The target is an exonuclease from Absicoccus.

Target sequence: MIDTYVAFDVETPNTRNDRMSAIGIAVIKKNQIADTFYTLINPETYFNAFHMELTHIGPQTVKHAPTFKQAWPTLETYLDQGILLAHNATFDIHVLLFCLKTYHIPWKSYIDYADTVRIGKACYPELENHRLNTMCDALGIPLNHHNALSDAKACASLFTNFYEQINTDYYIRTFDVAQNKTLKPWQ

Starting nanobody, numbered sequentially along its chain: QLQLVESGGGLVQPGGSLRLSCEASGFTFSTSTMGWYRQAPGKQRELVAFILFTGITSYADSVKGRFTISRDNAKNTVYLQMNSLRPEDTAIYYCAKSKTGALSDDESFVDYWGKGTPVTVSS

The two are predicted to dock like this:
């Protein structure tokens, strides 16, 4: 029986989406947030003005932060604990995979995940949209949007609510890293 | 609850040595970035040294070569070995836990502070 889920969220320094400047993680066990982790990441690339304004992360912010390669051994211990969760999950999964490829870090060939946008549409079809802030407002979940830890914790909190309403197992998907796509689910 | 408990401070002559310890509890120590700050009377608190959760260390220019930060994840403890002490090292030394995975003179990066341990280097 699946009882561990790992919500995560990344910030990016620019629109290439091949590097990250921060990562937040919230681990769910027994449908409760059991652990969290956050780190700034030195992306070793340029920041554009829009991303700096949005995230408040720039070159000086990450000056003494670890690179992705330096942080990965720690990140792996969190990310391997269970089924990954993210809000609009293919974005965060792609950024994570591009970081691994850039630094030549092997990981897994298949990623089991669920997208809290898709589950949110099933649980709350009446909402205007299913963006993280809209869902959090509707459910009374605190959010400091565009902060990777706050966003990851919010994603986790949304999932704990969904878990009590529907069979979330129907929303678990498998991403095939070699094919760079999600495998088709049975019906 | 989060706790940071510093020890090892005291009175020492110039040229002497002290080893500060900071025992941590209430959070996952092995994945936390830790540091030491100090505040001399009438001065702003300043970063002395930090050790990232990755093990990478950094030092203020004023202490490079004299101070060494280290950690023991099995004991949930971070250390500051201070050698060749000078009167200008006189301060209250604070252990700090990062909330960002990094530390700097910008104290907004600090999640939690210890109560501090005084160090006096008498001339």
């Amino acid at each position: 029986m699946i009882d561990t889920y790992v919500a995560f969220d990344v910030e990016t320094p620019n629109t290439r989406n091949d590097r990250m400047s921060a990562i937040g993680i919230a681990v769910i066990k027994k449908n409760q947030i059991a652990d969290t982790f956050y780190t700034l990441i030195n992306p070793e690339t340029y920041f554009n003005a829009f991303h700096m304004e949005l995230t408040h992360i720039g070159p000086q912010t990450v000056k003494h932060a670890p690179t992705f390669k330096q942080a990965w051994p720690t990140l792996e211990t969190y990310l391997d604990q269970g089924i990954l969760l993210a809000h609009n999950a293919t974005f965060d999964i792609h950024v994570l995979l591009f970081c691994l490829k850039t630094y030549h870090i092997p990981w897994k060939s298949y990623i089991d995940y669920a997208d809290t946008v898709r589950i949110g549409k099933a649980c709350y079809p009446e909402l205007e949209n299913h963006r993280l802030n809209t869902m959090c407002d509707a459910l009374g979940i605190p959010l400091n949007h565009h902060n990777a830890l706050s966003d990851a914790k919010a994603c986790a909190s949304l999932f704990t609510n969904f878990y009590e309403q529907i069979n979330t197992d129907y929303y678990i998907r498998t991403f095939d890293v070699a094919q760079n796509k999600t495998l088709k689910p049975w019906q | 609850q989060l706790q940071l408990v510093e020890s090892g401070g005291g009175l020492v002559q110039p040229g002497g040595s002290l080893r500060l310890s900071c025992e941590a509890s209430g959070f996952t120590f092995s994945t936390s970035t830790m540091g030491w700050y100090r505040q001399a009377p009438g001065k702003q608190r300043e970063l002395v040294a930090f050790i990232l959760f990755t093990g990478i260390t950094s030092y203020a220019d004023s202490v490079k070569g004299r101070f060494t930060i280290s950690r023991d994840n099995a004991k949930n403890t971070v250390y500051l070995q201070m050698n060749s002490l000078r009167p200008e090292d006189t301060a209250i030394y604070y252990c700090a836990k990062s909330k960002t995975g990094a530390l700097s003179d910008d104290e907004s990066f600090v999640d939690y502070w210890g109560k501090g341990t005084p160090v006096t280097v008498s001339s």

All structures and effects on binding described here are computed rather than measured.

The first variant carries G101M, in the binder's CDR3 loop, where the glycine only grazes target residues Y38, T39 and P66. Following G101M, predicted binding to the target is sharply reduced, and the starting design remains the running best. The variant has no reliable modelled pose, so the cause has to be inferred. A glycine with few contacts can look like an opportunity to fill space, but it may lie so close to the target that a side chain has nowhere to go.

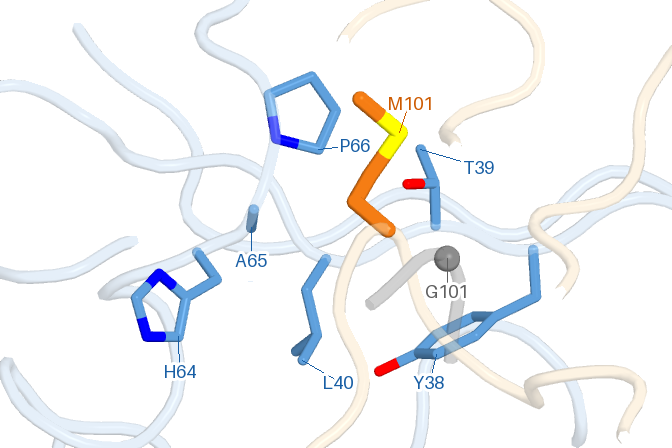
G101M is laid onto the starting pose, with the old residue in gray, the new side chain in orange and target residues including Y38, T39 and P66 in blue. Only one of the repeated predictions is pictured each time, with dashes for its possible hydrogen bonds; a bond that most other predictions lack is treated as absent in the text.

T31E changes a CDR1 threonine that rests against the target's F37, T74 and Y78 and hydrogen-bonds to Y78. Swapped into the running best, it is predicted to impair binding severely. No trustworthy placement on the target emerges. Glutamate probably suits this largely aromatic patch poorly, since burying a negative charge means giving up favourable interactions with water.

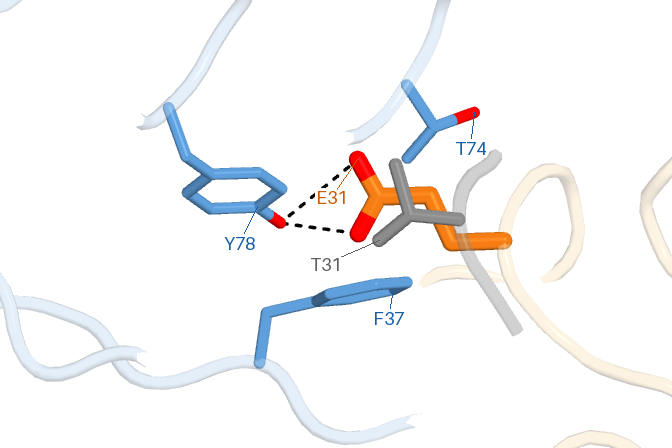
T31E is shown with target residues F37, T74 and Y78.

G101A adds just a methyl group to the glycine that skims the target's Y38, T39 and P66. The variant's affinity is estimated to be far lower than that of the running best, and its pose is uncertain. If even alanine is not tolerated, either the space is very tight or the loop needs a backbone conformation that only glycine adopts easily.

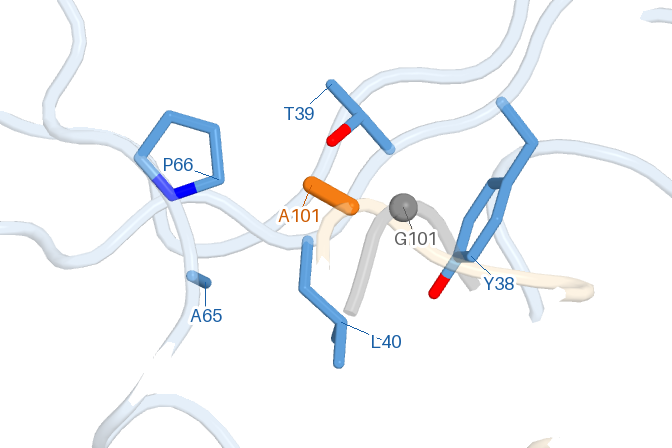
G101A is overlaid on the starting pose, near target residues Y38, T39 and P66.

T31M puts a flexible, uncharged side chain in place of the threonine that contacts the target's F37, T74 and Y78. Under this variant, interaction with the target is expected to be essentially unaffected, and the running best stays as it is. M31 lies against F37 alone and has no hydrogen bond to Y78. That bond therefore seems dispensable, which points to charge as the problem with glutamate.

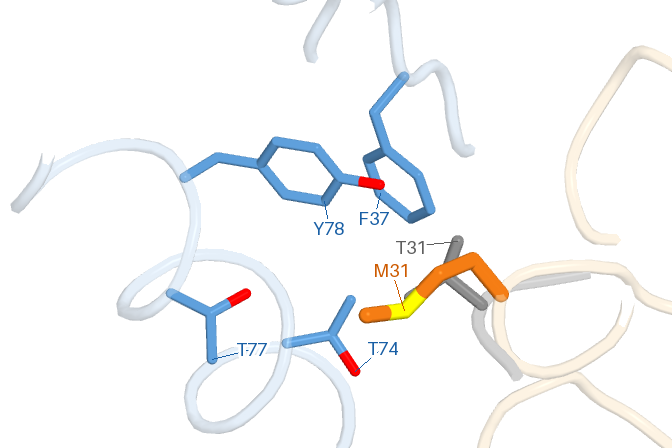
T31M is shown among target residues F37, T74, T77 and Y78.

T100E alters a CDR3 residue that both leans on the target's L40 and shares a backbone-to-backbone hydrogen bond with it. Under T100E, computed affinity goes down steeply, and the complex cannot be modelled with confidence. Glutamate has the same backbone groups, but threonine's branched side chain favours an extended conformation that may keep them aligned. A charge beside the leucine could add to the cost.

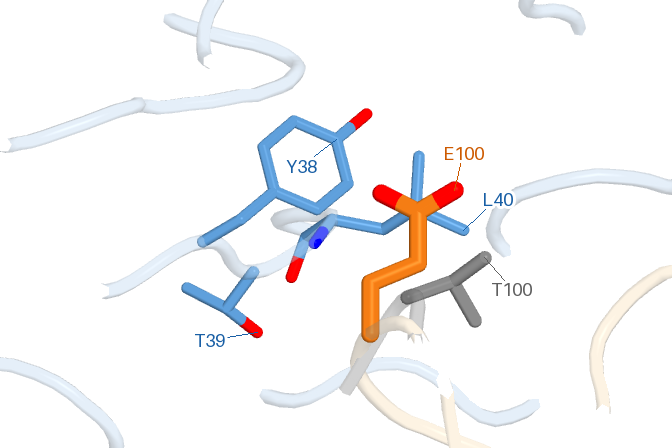
T100E is laid onto the starting pose beside target residues Y38, T39 and L40.

F109L replaces a CDR3 phenylalanine whose ring sits against the target's L40 and T61. The variant's engagement with the target likely fades a great deal, and the prediction settles on no dependable pose. Leucine is also hydrophobic, so the ring's reach and flat shape may be what this position needs.

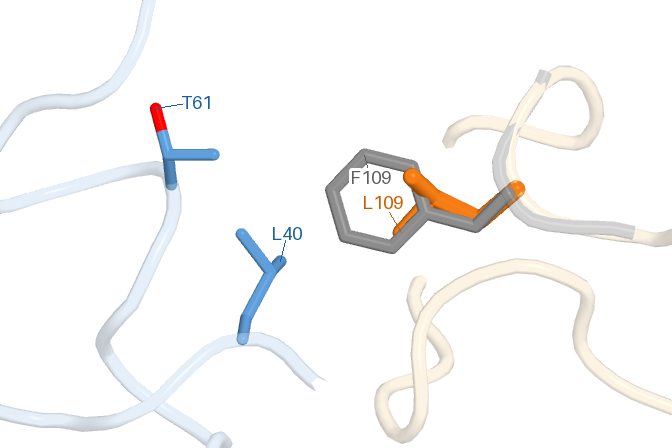
F109L is shown with target residues L40 and T61.

G101L places a branched hydrophobic side chain where glycine lightly brushes the target's Y38, T39 and P66. Following this mutation, modelled binding is greatly reduced, again without a credible pose. Methionine, alanine and leucine all behave alike, supporting the inference that position 101 cannot accommodate a side chain.

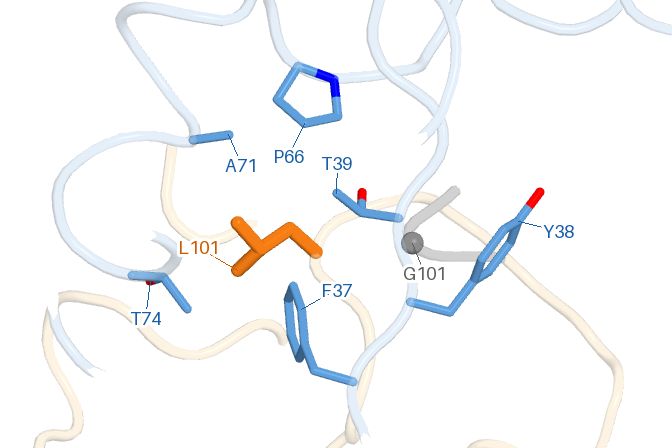
G101L is shown with nearby target residues, including F37, Y38, T39 and P66.

T31A trims the threonine that touches the target's F37, T74 and Y78, removing its hydroxyl group. Swapped into the running best, the change boosts predicted binding and is carried forward. A31 keeps the contact with F37, but the contacts alone do not explain the gain. One possibility is that a small nonpolar residue settles against the aromatic patch without the cost of stripping water from a hydroxyl.

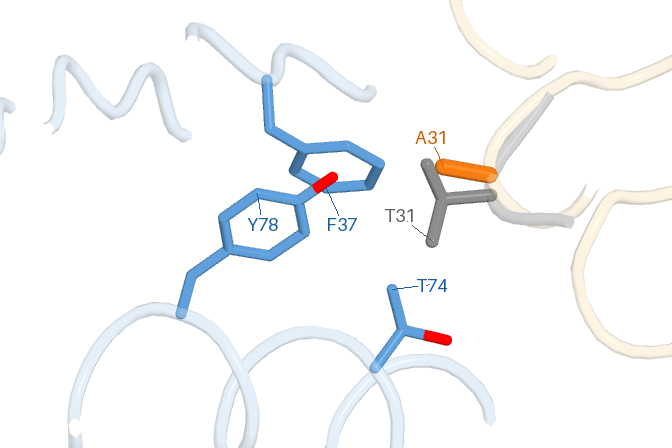
T31A is shown beside target residues F37, T74 and Y78.

With T31A in place, A102T changes a CDR3 alanine that lies against the target's A65. The variant's affinity is estimated to be higher than that of the running best, so this mutation is kept too. T102 retains the A65 contact and adds a hydrogen bond to the backbone of the target's H64. The gain plausibly comes from supplying a polar partner while staying compact enough to preserve the packing.

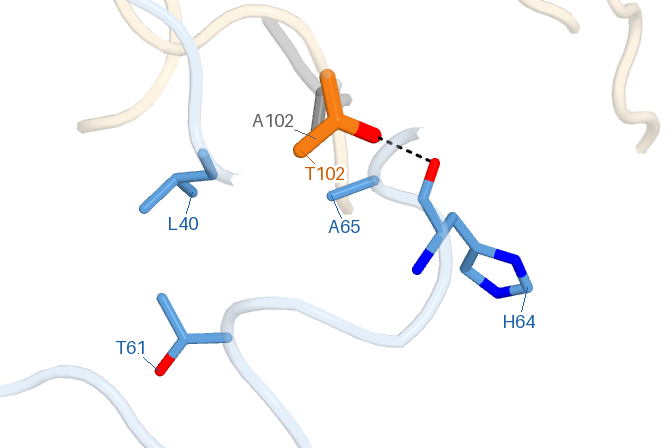
A102T is shown with target residues L40, T61, H64 and A65.

T102L exchanges that new threonine, with its contacts to the target's H64 and A65, for leucine. Under this variant, interaction with the target is expected to be strongly disfavoured, and T102 stays. The binder can no longer be placed reliably. Leucine cannot form the side-chain hydrogen bond, but neither could alanine, so its extra bulk is probably part of the problem.

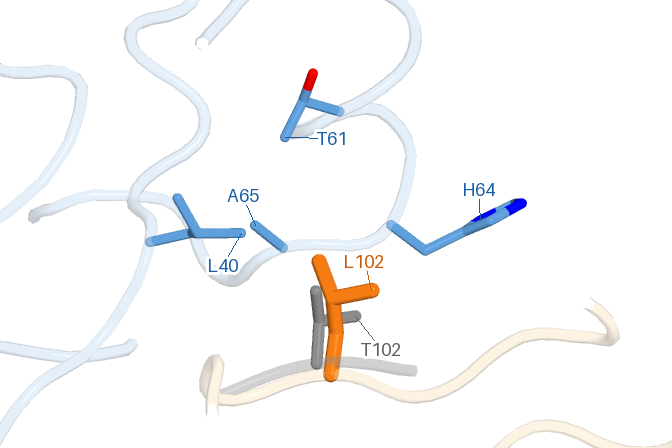
T102L is shown near target residues L40, T61, H64 and A65.

K99F introduces an aromatic ring at a CDR3 lysine that has only glancing contact with the target's Y38. Under K99F, predicted affinity goes down, and the lysine is retained. F99 still hardly reaches Y38, although the binder's neighbouring T100 now rests against that tyrosine. These contacts do not account for the loss, and they show that an added contact need not mean a better design.

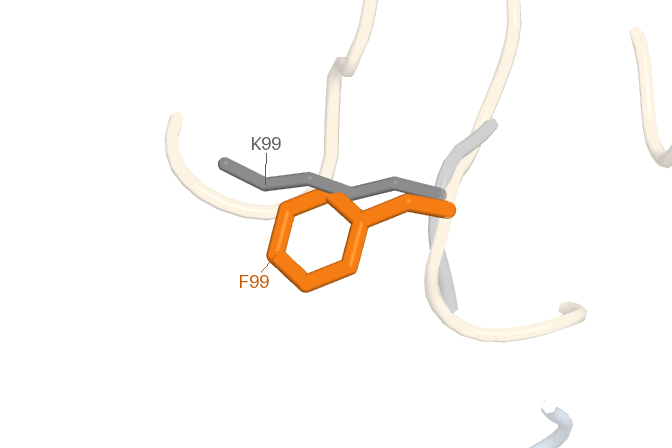
K99F is shown with no target residue close enough to be drawn.

F109T puts a small polar residue in place of the phenylalanine, which in the running best contacts the target's T61. The variant's engagement with the target likely fades, so it is set aside. T109 makes no consistent contact with the target, presumably because it is too short to span the gap.

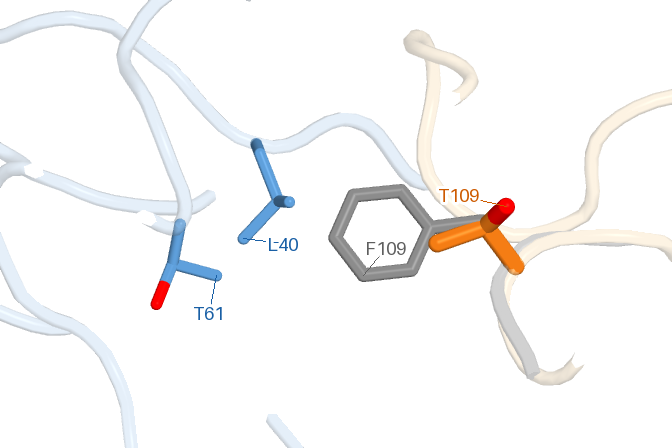
F109T is shown beside target residues L40 and T61.

F53T changes a CDR2 phenylalanine nestled among the target's F37, T39, P66, A71 and T74. Following F53T, computed binding is drastically reduced, and no well-defined pose remains. The ring appears to fill a largely nonpolar hollow where a strand, a loop and a helix meet, and threonine would leave much of that space empty.

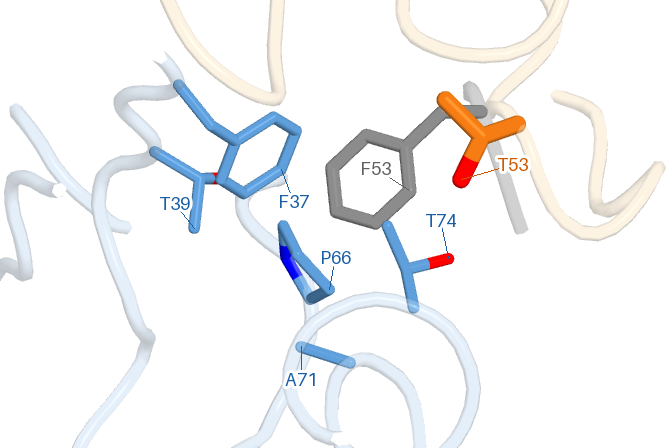
F53T is laid onto the running best's pose among target residues F37, T39, P66, A71 and T74.

F109L now returns in the design carrying T31A+A102T, where the ring lies against the target's T61. Swapped into this running best, it is predicted to impair binding, though by less than it did in the starting design. Like threonine, L109 holds no stable contact with the target, which again suggests insufficient reach. The two retained mutations may together cushion the loss, but F109 stays.

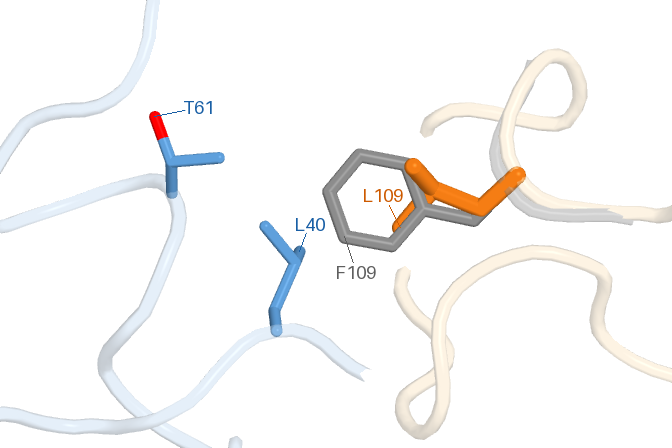
F109L in the T31A+A102T background is shown with target residues L40 and T61.

S58N alters a CDR2 serine that only just reaches the target's H64. The variant's affinity is estimated to be higher than that of the running best, and the mutation is adopted. N58 forms a hydrogen bond to H64, probably because its amide extends farther than serine's hydroxyl.

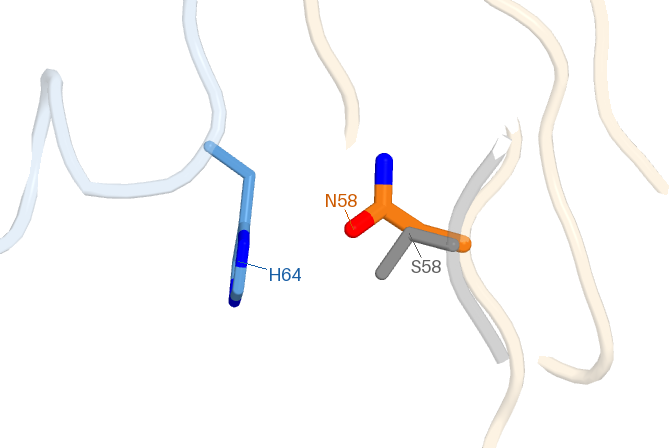
S58N is shown with target residue H64.

The best design overall is T31A+A102T+S58N. It is predicted to bind far better than the starting nanobody, and its interface is modelled with confidence.

Final sequence: QLQLVESGGGLVQPGGSLRLSCEASGFTFSASTMGWYRQAPGKQRELVAFILFTGITNYADSVKGRFTISRDNAKNTVYLQMNSLRPEDTAIYYCAKSKTGTLSDDESFVDYWGKGTPVTVSS

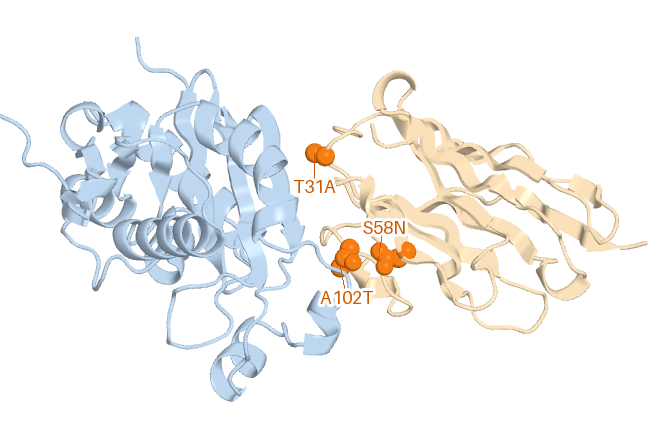
The final complex is shown with the target in pale blue, the binder in pale orange and the side chains of T31A+A102T+S58N as orange spheres.

Against this target, the predictions favour a nonpolar core with well-placed hydrogen bonds around it. Binder position 53 wants a large ring such as phenylalanine for the hollow lined by the target's F37, T39, P66, A71 and T74, and position 109 wants phenylalanine to reach L40 and T61. Position 31 does best with a small nonpolar residue, and in the final model its alanine touches the target's F37 and Y78. The binder's F50 rests on the target's H64, L52 on P66, and T54 and I56 on Q70, although no variant tests these positions.

In CDR3, the favoured arrangement is threonine at 100 pairing with the backbone of the target's L40, glycine at 101, and a compact hydrogen-bonding threonine at 102. Both T102 and the binder's N58 use the target's H64 as a polar partner. The predictions argue against glutamate at 31 or 100, adding a side chain at 101, a bulky hydrophobic residue at 102, phenylalanine at 99, and smaller replacements for the rings at 53 and 109.